The target is a Knr4/Smi1-like domain-containing protein from the Terrabacteria group.

Target sequence: MKEWISNIFSEWEEKGDFYGGVEDEFINQLERSLNCKFPDSYRWFLKHYGGGGILGIDLTCAGYIDNSPILSETEVHRKMGLPNSYVVIWDVGEYVYCLDTSSLVNSECPVVTWDFVSKKTVLEAKDFYEFLSRKLKSALEDYED

Starting binder sequence: MSRREIIRRLRARIRFLLFLKKIIRSLQRPARRRMRRAGGNSRERERAREIYDRLVKLGVRVKEMIFRAYREIAELQ

Structure prediction before any mutation:
Amino acid sequence: MKEWISNIFSEWEEKGDFYGGVEDEFINQLERSLNCKFPDSYRWFLKHYGGGGILGIDLTCAGYIDNSPILSETEVHRKMGLPNSYVVIWDVGEYVYCLDTSSLVNSECPVVTWDFVSKKTVLEAKDFYEFLSRKLKSALEDYED
Amino acid sequence: MSRREIIRRLRARIRFLLFLKKIIRSLQRPARRRMRRAGGNSRERERAREIYDRLVKLGVRVKEMIFRAYREIAELQ
């Protein structure tokens, strides 16, 4: 799954809207600031791509030490009741995709949607690789049509 | 102005703010890339950093305005 995602992103790296990878030390700082441990899959994504995506996928940018959209978007949603274990990874406007870091299994955790109006959580994928793979497959099918 | 009419205006404001947030994000990407491409050129990197910082802060402000508009709708219903 990771290899397939990596190959697709490699083909699109120059054409895509990726923000650029970040260092492990910066990711560690994000984890400390949010008091959340990131799954290995998301750490891999941030290290290599830093945020963004292809074909309409636009994951939240890691940024840099003094200004991180992952931090600011997560913190703004926490003010609206986002659980403290959730990390915002893609704000699509009416709802957000989040990691639910309270349930790490083999260094992975679910991706959920969170609706800030109803405060309702819905399971989206069992982990970040499954989430990303499904979004990419859907986007590639629409692109080829 | 009637309650229904106020809610319609608030929903229109939310649609506009969501659009504005998309524009802000589309501007963040080239600003971030410009920062990374500047490398050791500190003047160019500082210019790009200032633009990026302003856009991130503006994006947060827009999201707060969206939340406020939703709260106002909830108070009227």

Every structure and binding effect described here is a computational prediction, not a measurement.

The first design mutates binder Val60 to Ala in helix 2, where the valine only grazes the target's Ser72 and Val76. Following this mutation, the binder is predicted to bind more weakly. Alanine makes no lasting contact, and binder Tyr52, Asp53 and Glu64 lose packing against the target's Pro69, Asn67 and Val76, respectively. The valine's bulk probably helps seat the helix, so the parent sequence keeps it.

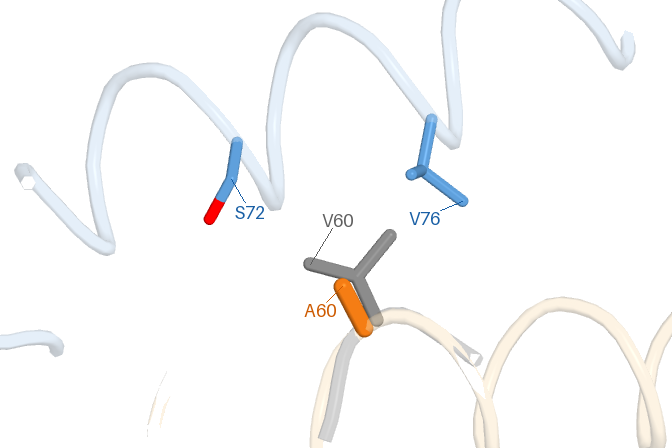
Val60 to Ala near target Ser72 and Val76, with the old side chain in gray, the new one in orange and target residues in blue. Throughout, dashed lines are the polar contacts of just the one model drawn; the discussion ignores those that don't recur across predictions.

Next come Arg25 to Lys in helix 1 and Arg49 to Val in helix 2. Arg25 forms a salt bridge and a backbone hydrogen bond with the target's Asp58, while Arg49 lies against target Tyr64 and pairs with Asp66. Relative to the parent sequence, predicted binding deteriorates. Lys25 leaves Asp58 for the backbone of target Asp91, and Val49 still touches Tyr64 but cannot form a salt bridge. Either change could be responsible, and neither is kept.

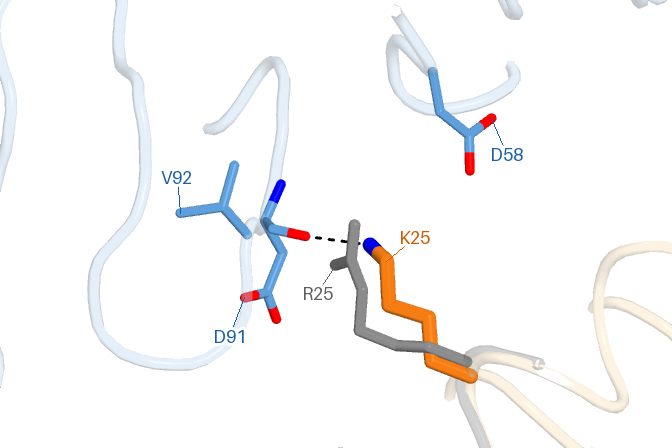
Arg25 to Lys, with the old binder laid onto the new pose, near target Asp58, Asp91 and Val92.

The third design pairs Arg36 to Leu with Phe67 to Met. Arg36, in helix 1, rests against the target's Gly20, and Phe67, in helix 2, covers a patch formed by target Val76, His77, Met80 and Phe116. With both in the sequence, affinity is expected to be about unchanged. Leu36 only brushes Tyr19 and Gly20, while Met67 reaches the same patch as the ring did, as a flexible hydrophobic side chain can. The parent sequence stays, though a tie could hide opposing effects.

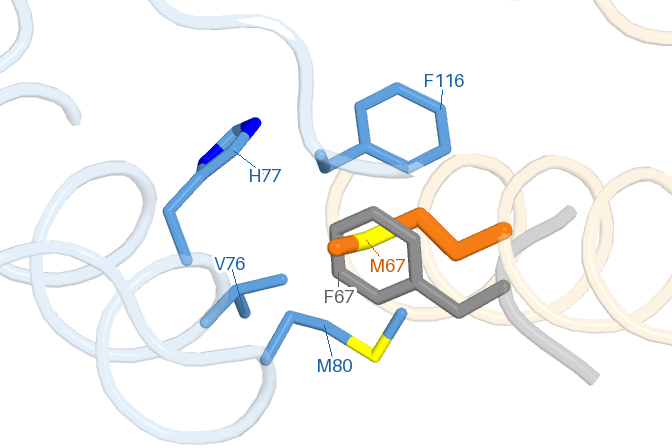
Phe67 to Met against target Val76, His77, Met80 and Phe116.

Arg36 to Leu is then tried alone, again replacing the arginine beside the target's Gly20. This variant looks like a better binder than the parent sequence in the model. Leucine keeps the Gly20 contact and nothing new forms, so the contacts don't explain the gain. The comparison does suggest that Met67 cancelled a benefit in the previous design. Leu36 is carried forward.

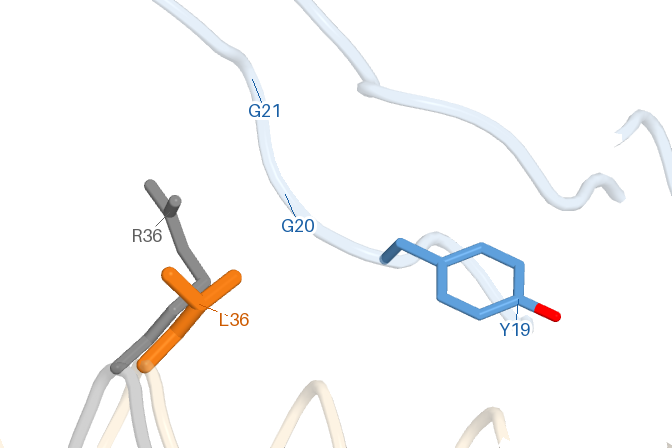
Arg36 to Leu beside target Tyr19, Gly20 and Gly21.

In helix 1, Arg29 to Asp replaces a residue that forms salt bridges with the target's Asp17 and Asp58 and lies against Tyr19. The mutation appears severely detrimental to predicted binding. Asp29 still touches Tyr19, but the salt bridges are gone and its carboxylate sits close to that of Asp17. Repulsion between like charges is a likely part of the penalty, and Arg29 stays.

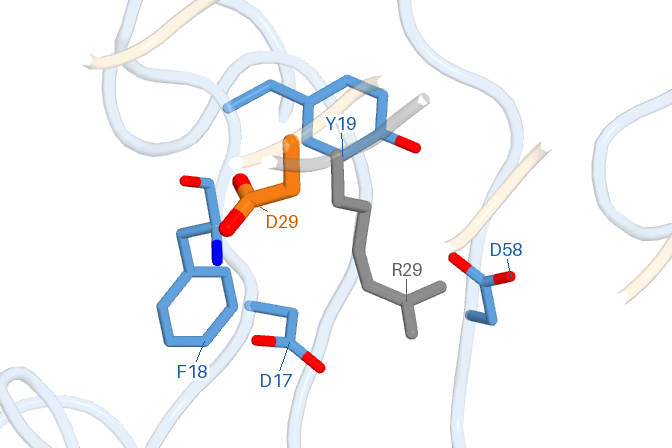
Arg29 to Asp among target Asp17, Phe18, Tyr19 and Asp58.

The next design combines Lys21 to Glu in helix 1 with Lys63 to Gln in helix 2. Lys21 pairs with the target's Glu73 and Asp91. Lys63 also pairs with Asp91, leans on His77 and hydrogen bonds to the Gly93 backbone. Following these mutations, the binder is predicted to bind far more weakly. The model cannot place it reliably, so there are no new contacts to interpret. Removing positive charge and adding negative charge beside an acidic surface is a plausible cause, but the mutations can't be judged separately. Both are dropped.

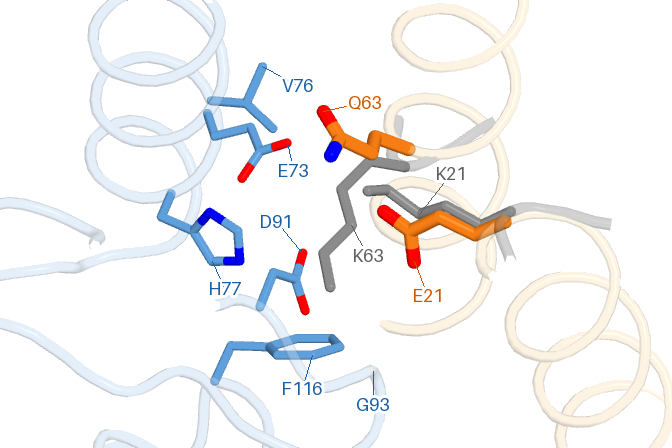
Lys63 to Gln and Lys21 to Glu, with target Glu73, Val76, His77, Asp91, Gly93 and Phe116.

Arg49 to Val now gets a design to itself. In the current parent sequence, the arginine's contact is with the target's Tyr64. Relative to that parent, computed binding deteriorates sharply. Valine still touches the ring, but binder Asp53 loses its hydrogen bond to Tyr64. A short, branched side chain may support this region less well than a long one, and valine is also less suited to a helix. Arg49 is retained.

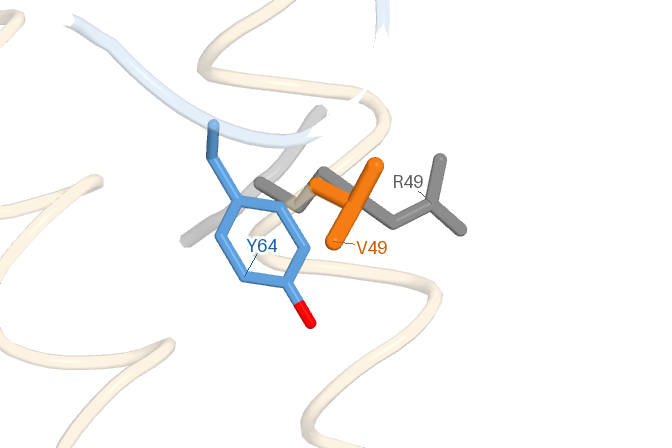
Arg49 to Val next to target Tyr64.

Back in helix 1, Lys21 to Phe replaces the lysine that bridges to the target's Glu73 and Asp91. Once this mutation is in the sequence, affinity is expected to be higher. The ring settles against Asp91 and Gly93. Binder Lys22 gains a salt bridge to target Glu94, and binder Arg25 and Arg32 gain hydrogen bonds to the backbones of Asp91 and Asp17, although some packing on Tyr19 and Tyr64 is lost. Glycine leaves the backbone exposed for a flat ring to lie on, which may be worth more than solvent-exposed salt bridges. Phe21 joins the parent sequence.

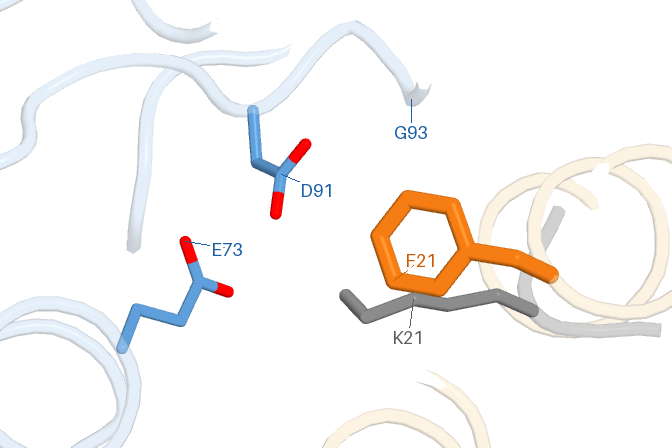
Lys21 to Phe near target Glu73, Asp91 and Gly93.

Tyr52 to His changes a helix 2 residue that now rests against the target's Tyr19. In the prediction, this variant looks like a worse binder than the parent sequence. Histidine keeps that contact and adds a hydrogen bond to Tyr19, but binder Arg32 loses touch with target Cys61 and binder Asp53 loses its packing on Tyr64. The smaller ring may fill the space less well in this sequence, though salt bridges are gained elsewhere and the contacts give no clear answer. Tyr52 stays.

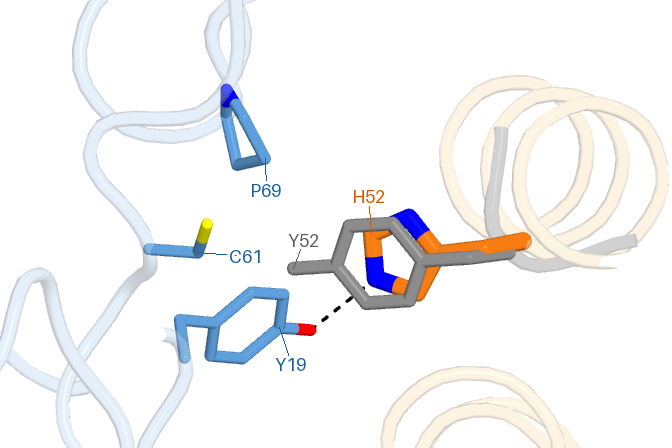
Tyr52 to His near target Tyr19, Cys61 and Pro69.

The following design takes Leu36 back to Arg and mutates Asp53 to Gly. Leu36 by now has no persistent target contact, while Asp53, in helix 2, lies against the target's Tyr64 and hydrogen bonds to Asn67. Together the mutations appear beneficial to predicted binding. Arg36 donates hydrogen bonds to the backbone of target Gly16 and Phe18, and Gly53 bonds to Asn67 through its own backbone. Binder Arg71 also reaches the backbone of target Lys79. Arginine suits exposed loop carbonyls, and glycine may allow a closer approach while removing a negative charge. Neither can take the credit alone, and both are carried forward.

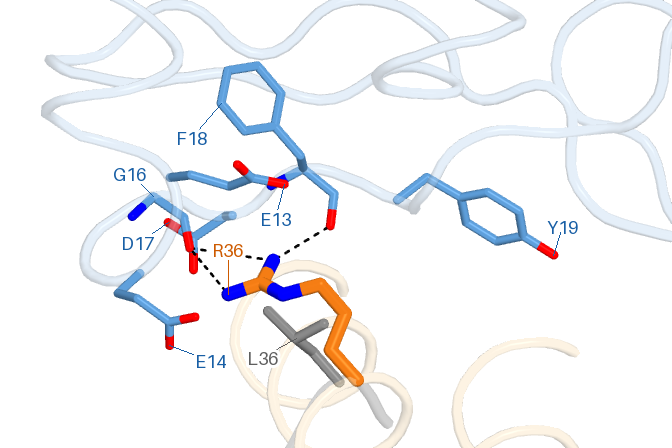
Leu36 to Arg beside target Glu13, Glu14, Gly16, Asp17, Phe18 and Tyr19.

Arg33 to Glu reverses the charge of a helix 1 residue that touches and pairs with the target's Asp17. Following this mutation, the binder is predicted to bind about as strongly as before. Glu33 has no lasting contact with the target. Unlike Asp29 earlier, it can probably point away into solvent, while binder Arg29 and Arg32 still engage Asp17. The parent sequence is unchanged.

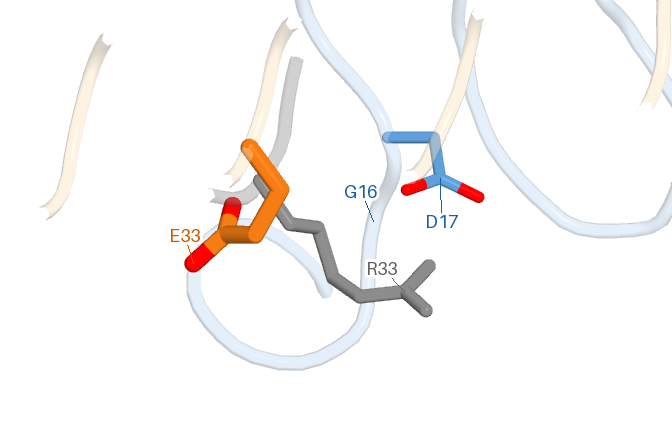
Arg33 to Glu near target Gly16 and Asp17.

Next are Gly39 to Pro, in the binder's loop, and Glu75 to Ala, in helix 2. Neither original residue holds a regular contact with the target. Relative to the parent sequence, modelled binding stays about the same. The replacements don't engage the target either, which likely explains the tie, and they are not adopted.

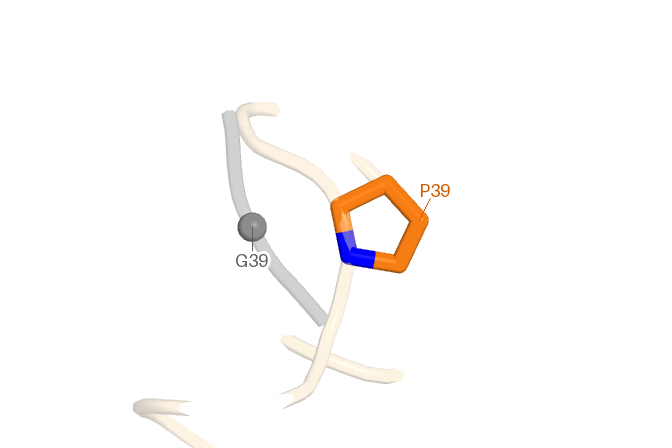
Gly39 to Pro, with no target residue close enough to be drawn.

Arg29 to Ile is then combined with Tyr52 to His. Arg29 lies against the target's Asp17 and Asp58 and forms salt bridges with them, and Tyr52 touches target Tyr19. With these in the sequence, affinity is expected to be roughly unchanged. Ile29 keeps nonpolar contact with Asp17, and His52 touches Tyr19 and Cys61. Losing the salt bridges is tolerable here, which suggests that the trouble with Asp29 was largely its negative charge. His52 was unfavorable in an earlier parent, so its effect may depend on its surroundings. Neither mutation is kept.

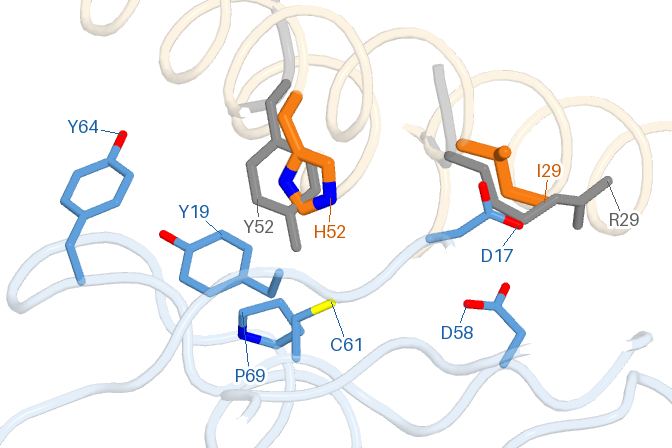
Tyr52 to His and Arg29 to Ile, with target Asp17, Tyr19, Asp58, Cys61, Tyr64 and Pro69.

Another design carries Lys22 to Gln and Phe67 to Ser. Lys22, in helix 1, pairs with the target's Glu94, and Phe67 covers target Val76, His77, Met80 and Phe116. Computationally, this variant looks like a worse binder than the parent sequence. Gln22 trades the salt bridge for a hydrogen bond to the Val92 backbone. Ser67 reaches only Met80, and binder Arg71 loses its hold on target Lys79 and Met80. Uncovering the hydrophobic patch is a likely cost, though the lost charge may contribute too. Both are discarded.

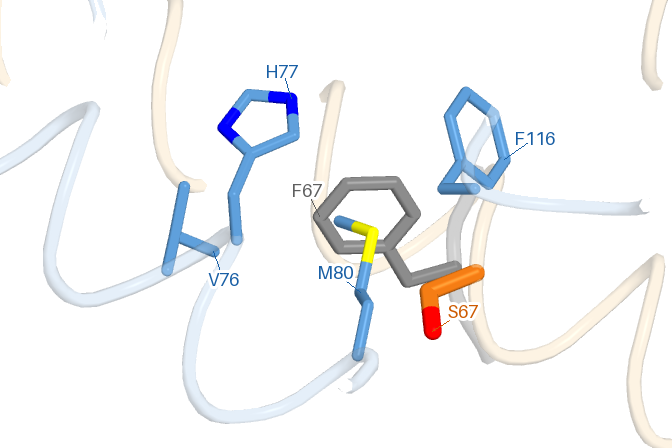
Phe67 to Ser facing target Val76, His77, Met80 and Phe116.

Further along helix 2, Tyr70 to His changes the ring that rests on the target's Phe116 and Val117. The mutation appears inconsequential for predicted binding. Histidine touches the same residues, so a smaller, more polar ring seems sufficient at this edge of the patch. The parent sequence keeps Tyr70.

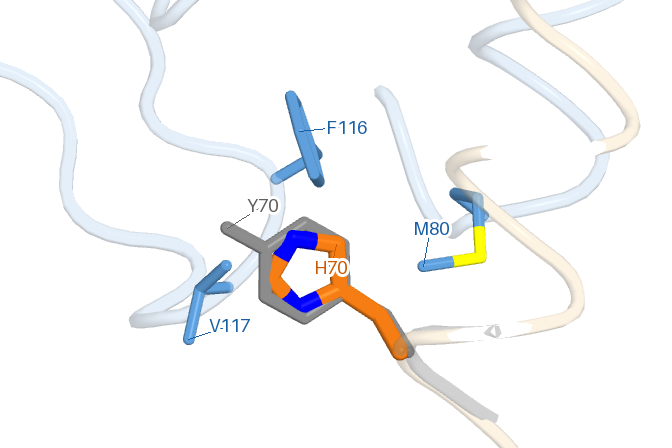
Tyr70 to His near target Met80, Phe116 and Val117.

Arg49 to Lys and Lys63 to Arg are made together. Arg49 lies against the target's Tyr64, while Lys63 contacts target His77, Asp91 and the Gly93 backbone. Following these mutations, the binder is predicted to bind about as strongly as before. Lys49 stays on Tyr64 and adds a backbone hydrogen bond to it. Arg63 preserves the Asp91 salt bridge and the Gly93 hydrogen bond, and extends to Val76 and Phe116. Both sites remain long and positive, which is probably what matters, and the parent sequence stands.

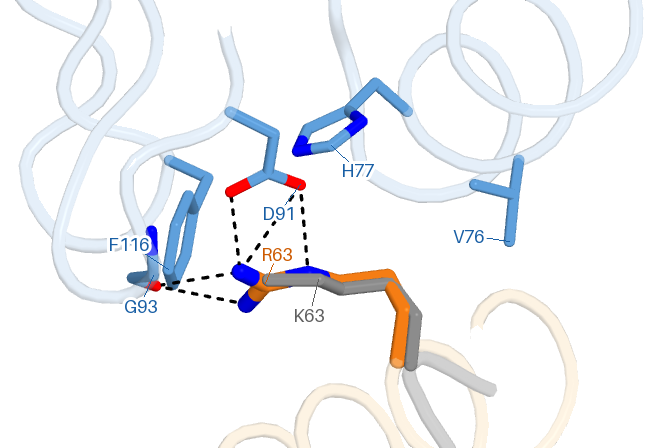
Lys63 to Arg among target Val76, His77, Asp91, Gly93 and Phe116.

The next pair is Arg32 to His and Lys63 to Leu. Arg32, in helix 1, forms a salt bridge with the target's Asp58, hydrogen bonds to the Asp17 backbone and lies against Tyr19 and Cys61. Lys63 again starts out bonded to target Asp91 and Gly93. Relative to the parent sequence, predicted binding deteriorates greatly. His32 retains only Tyr19, and Leu63 just skims Val76 and Asp91. Each helix loses a charged anchor, which plausibly explains the size of the drop without showing which matters more. Neither mutation is carried forward.

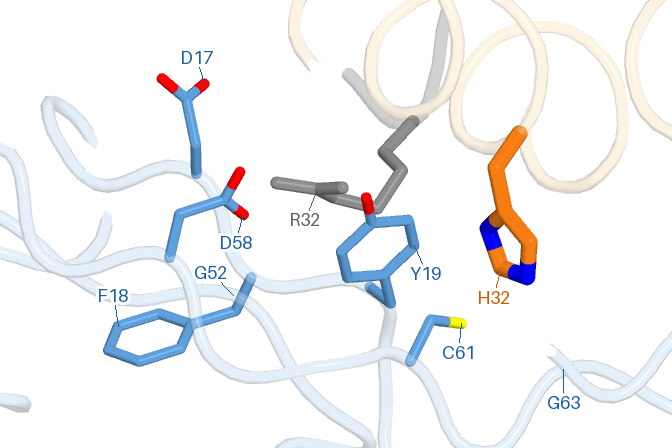
Arg32 to His near target Asp17, Tyr19, Asp58 and Cys61.

Arg32 to Tyr changes that same helix 1 residue alone, starting from its contacts with the target's Asp17, Tyr19, Asp58 and Cys61. Once tyrosine is in the sequence, affinity is expected to be lower. The ring lies against Tyr19, Cys61, Gly63 and Tyr64 and hydrogen bonds to the Gly63 backbone. However, the links to Asp17 and Asp58 are gone, and binder Met35 and Tyr52 lose contact with Tyr19. The added packing apparently cannot replace arginine's charge and hydrogen bonding, so Arg32 stays.

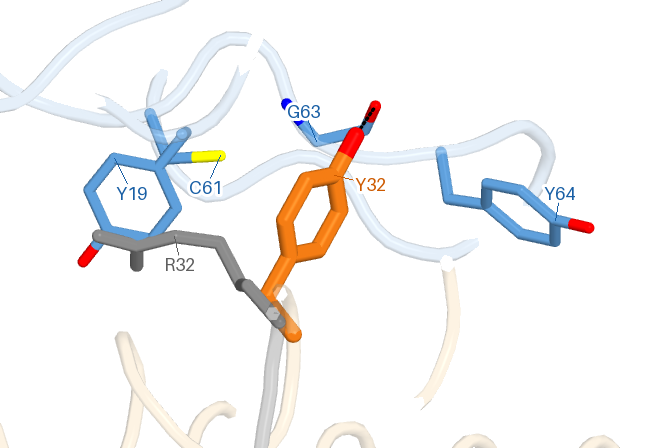
Arg32 to Tyr, with the old binder laid onto the new pose, near target Tyr19, Cys61, Gly63 and Tyr64.

The best design overall is the one made by Leu36 to Arg with Asp53 to Gly. Since position 36 returns to its original residue, it differs from the start only by Lys21 to Phe and Asp53 to Gly. It is predicted to bind far better than the starting binder, with a confidently modelled interface.

Final binder sequence: MSRREIIRRLRARIRFLLFLFKIIRSLQRPARRRMRRAGGNSRERERAREIYGRLVKLGVRVKEMIFRAYREIAELQ

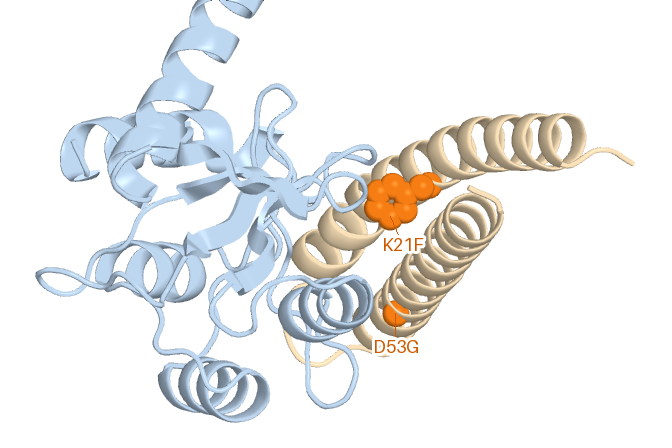
The whole final complex, with the target in pale blue, the binder in pale orange and the side chains that differ from the start as orange spheres.

For this target, the predictions favor a positively charged binder face with well-placed hydrophobic side chains. On helix 1, they favor Phe21 against the target's Asp91 and Gly93, and arginines at 25, 29 and 32 around target Asp17 and Asp58. Arg32 has the clearest support, while position 29 can take isoleucine, at least alongside His52. Arg36 with Gly53 is favored as a pair, bonding to the target's Gly16 and Phe18 backbone and to Asn67.

On helix 2, the predictions favor a long, basic residue at 49 against target Tyr64, valine over alanine at 60, and lysine or arginine at 63 for target Asp91. Position 67 does best with a large hydrophobe, preferably phenylalanine, over target Val76, His77, Met80 and Phe116. Tyrosine is the safer choice at 52, either tyrosine or histidine serves at 70, and positions 33, 39 and 75 tolerate the changes tried.

The predictions argue against aspartate at 29, valine at 49 and tyrosine at 32. On the evidence of paired mutations only, they also disfavor glutamate at 21, histidine at 32, an uncharged residue at 63 and a small polar residue at 67.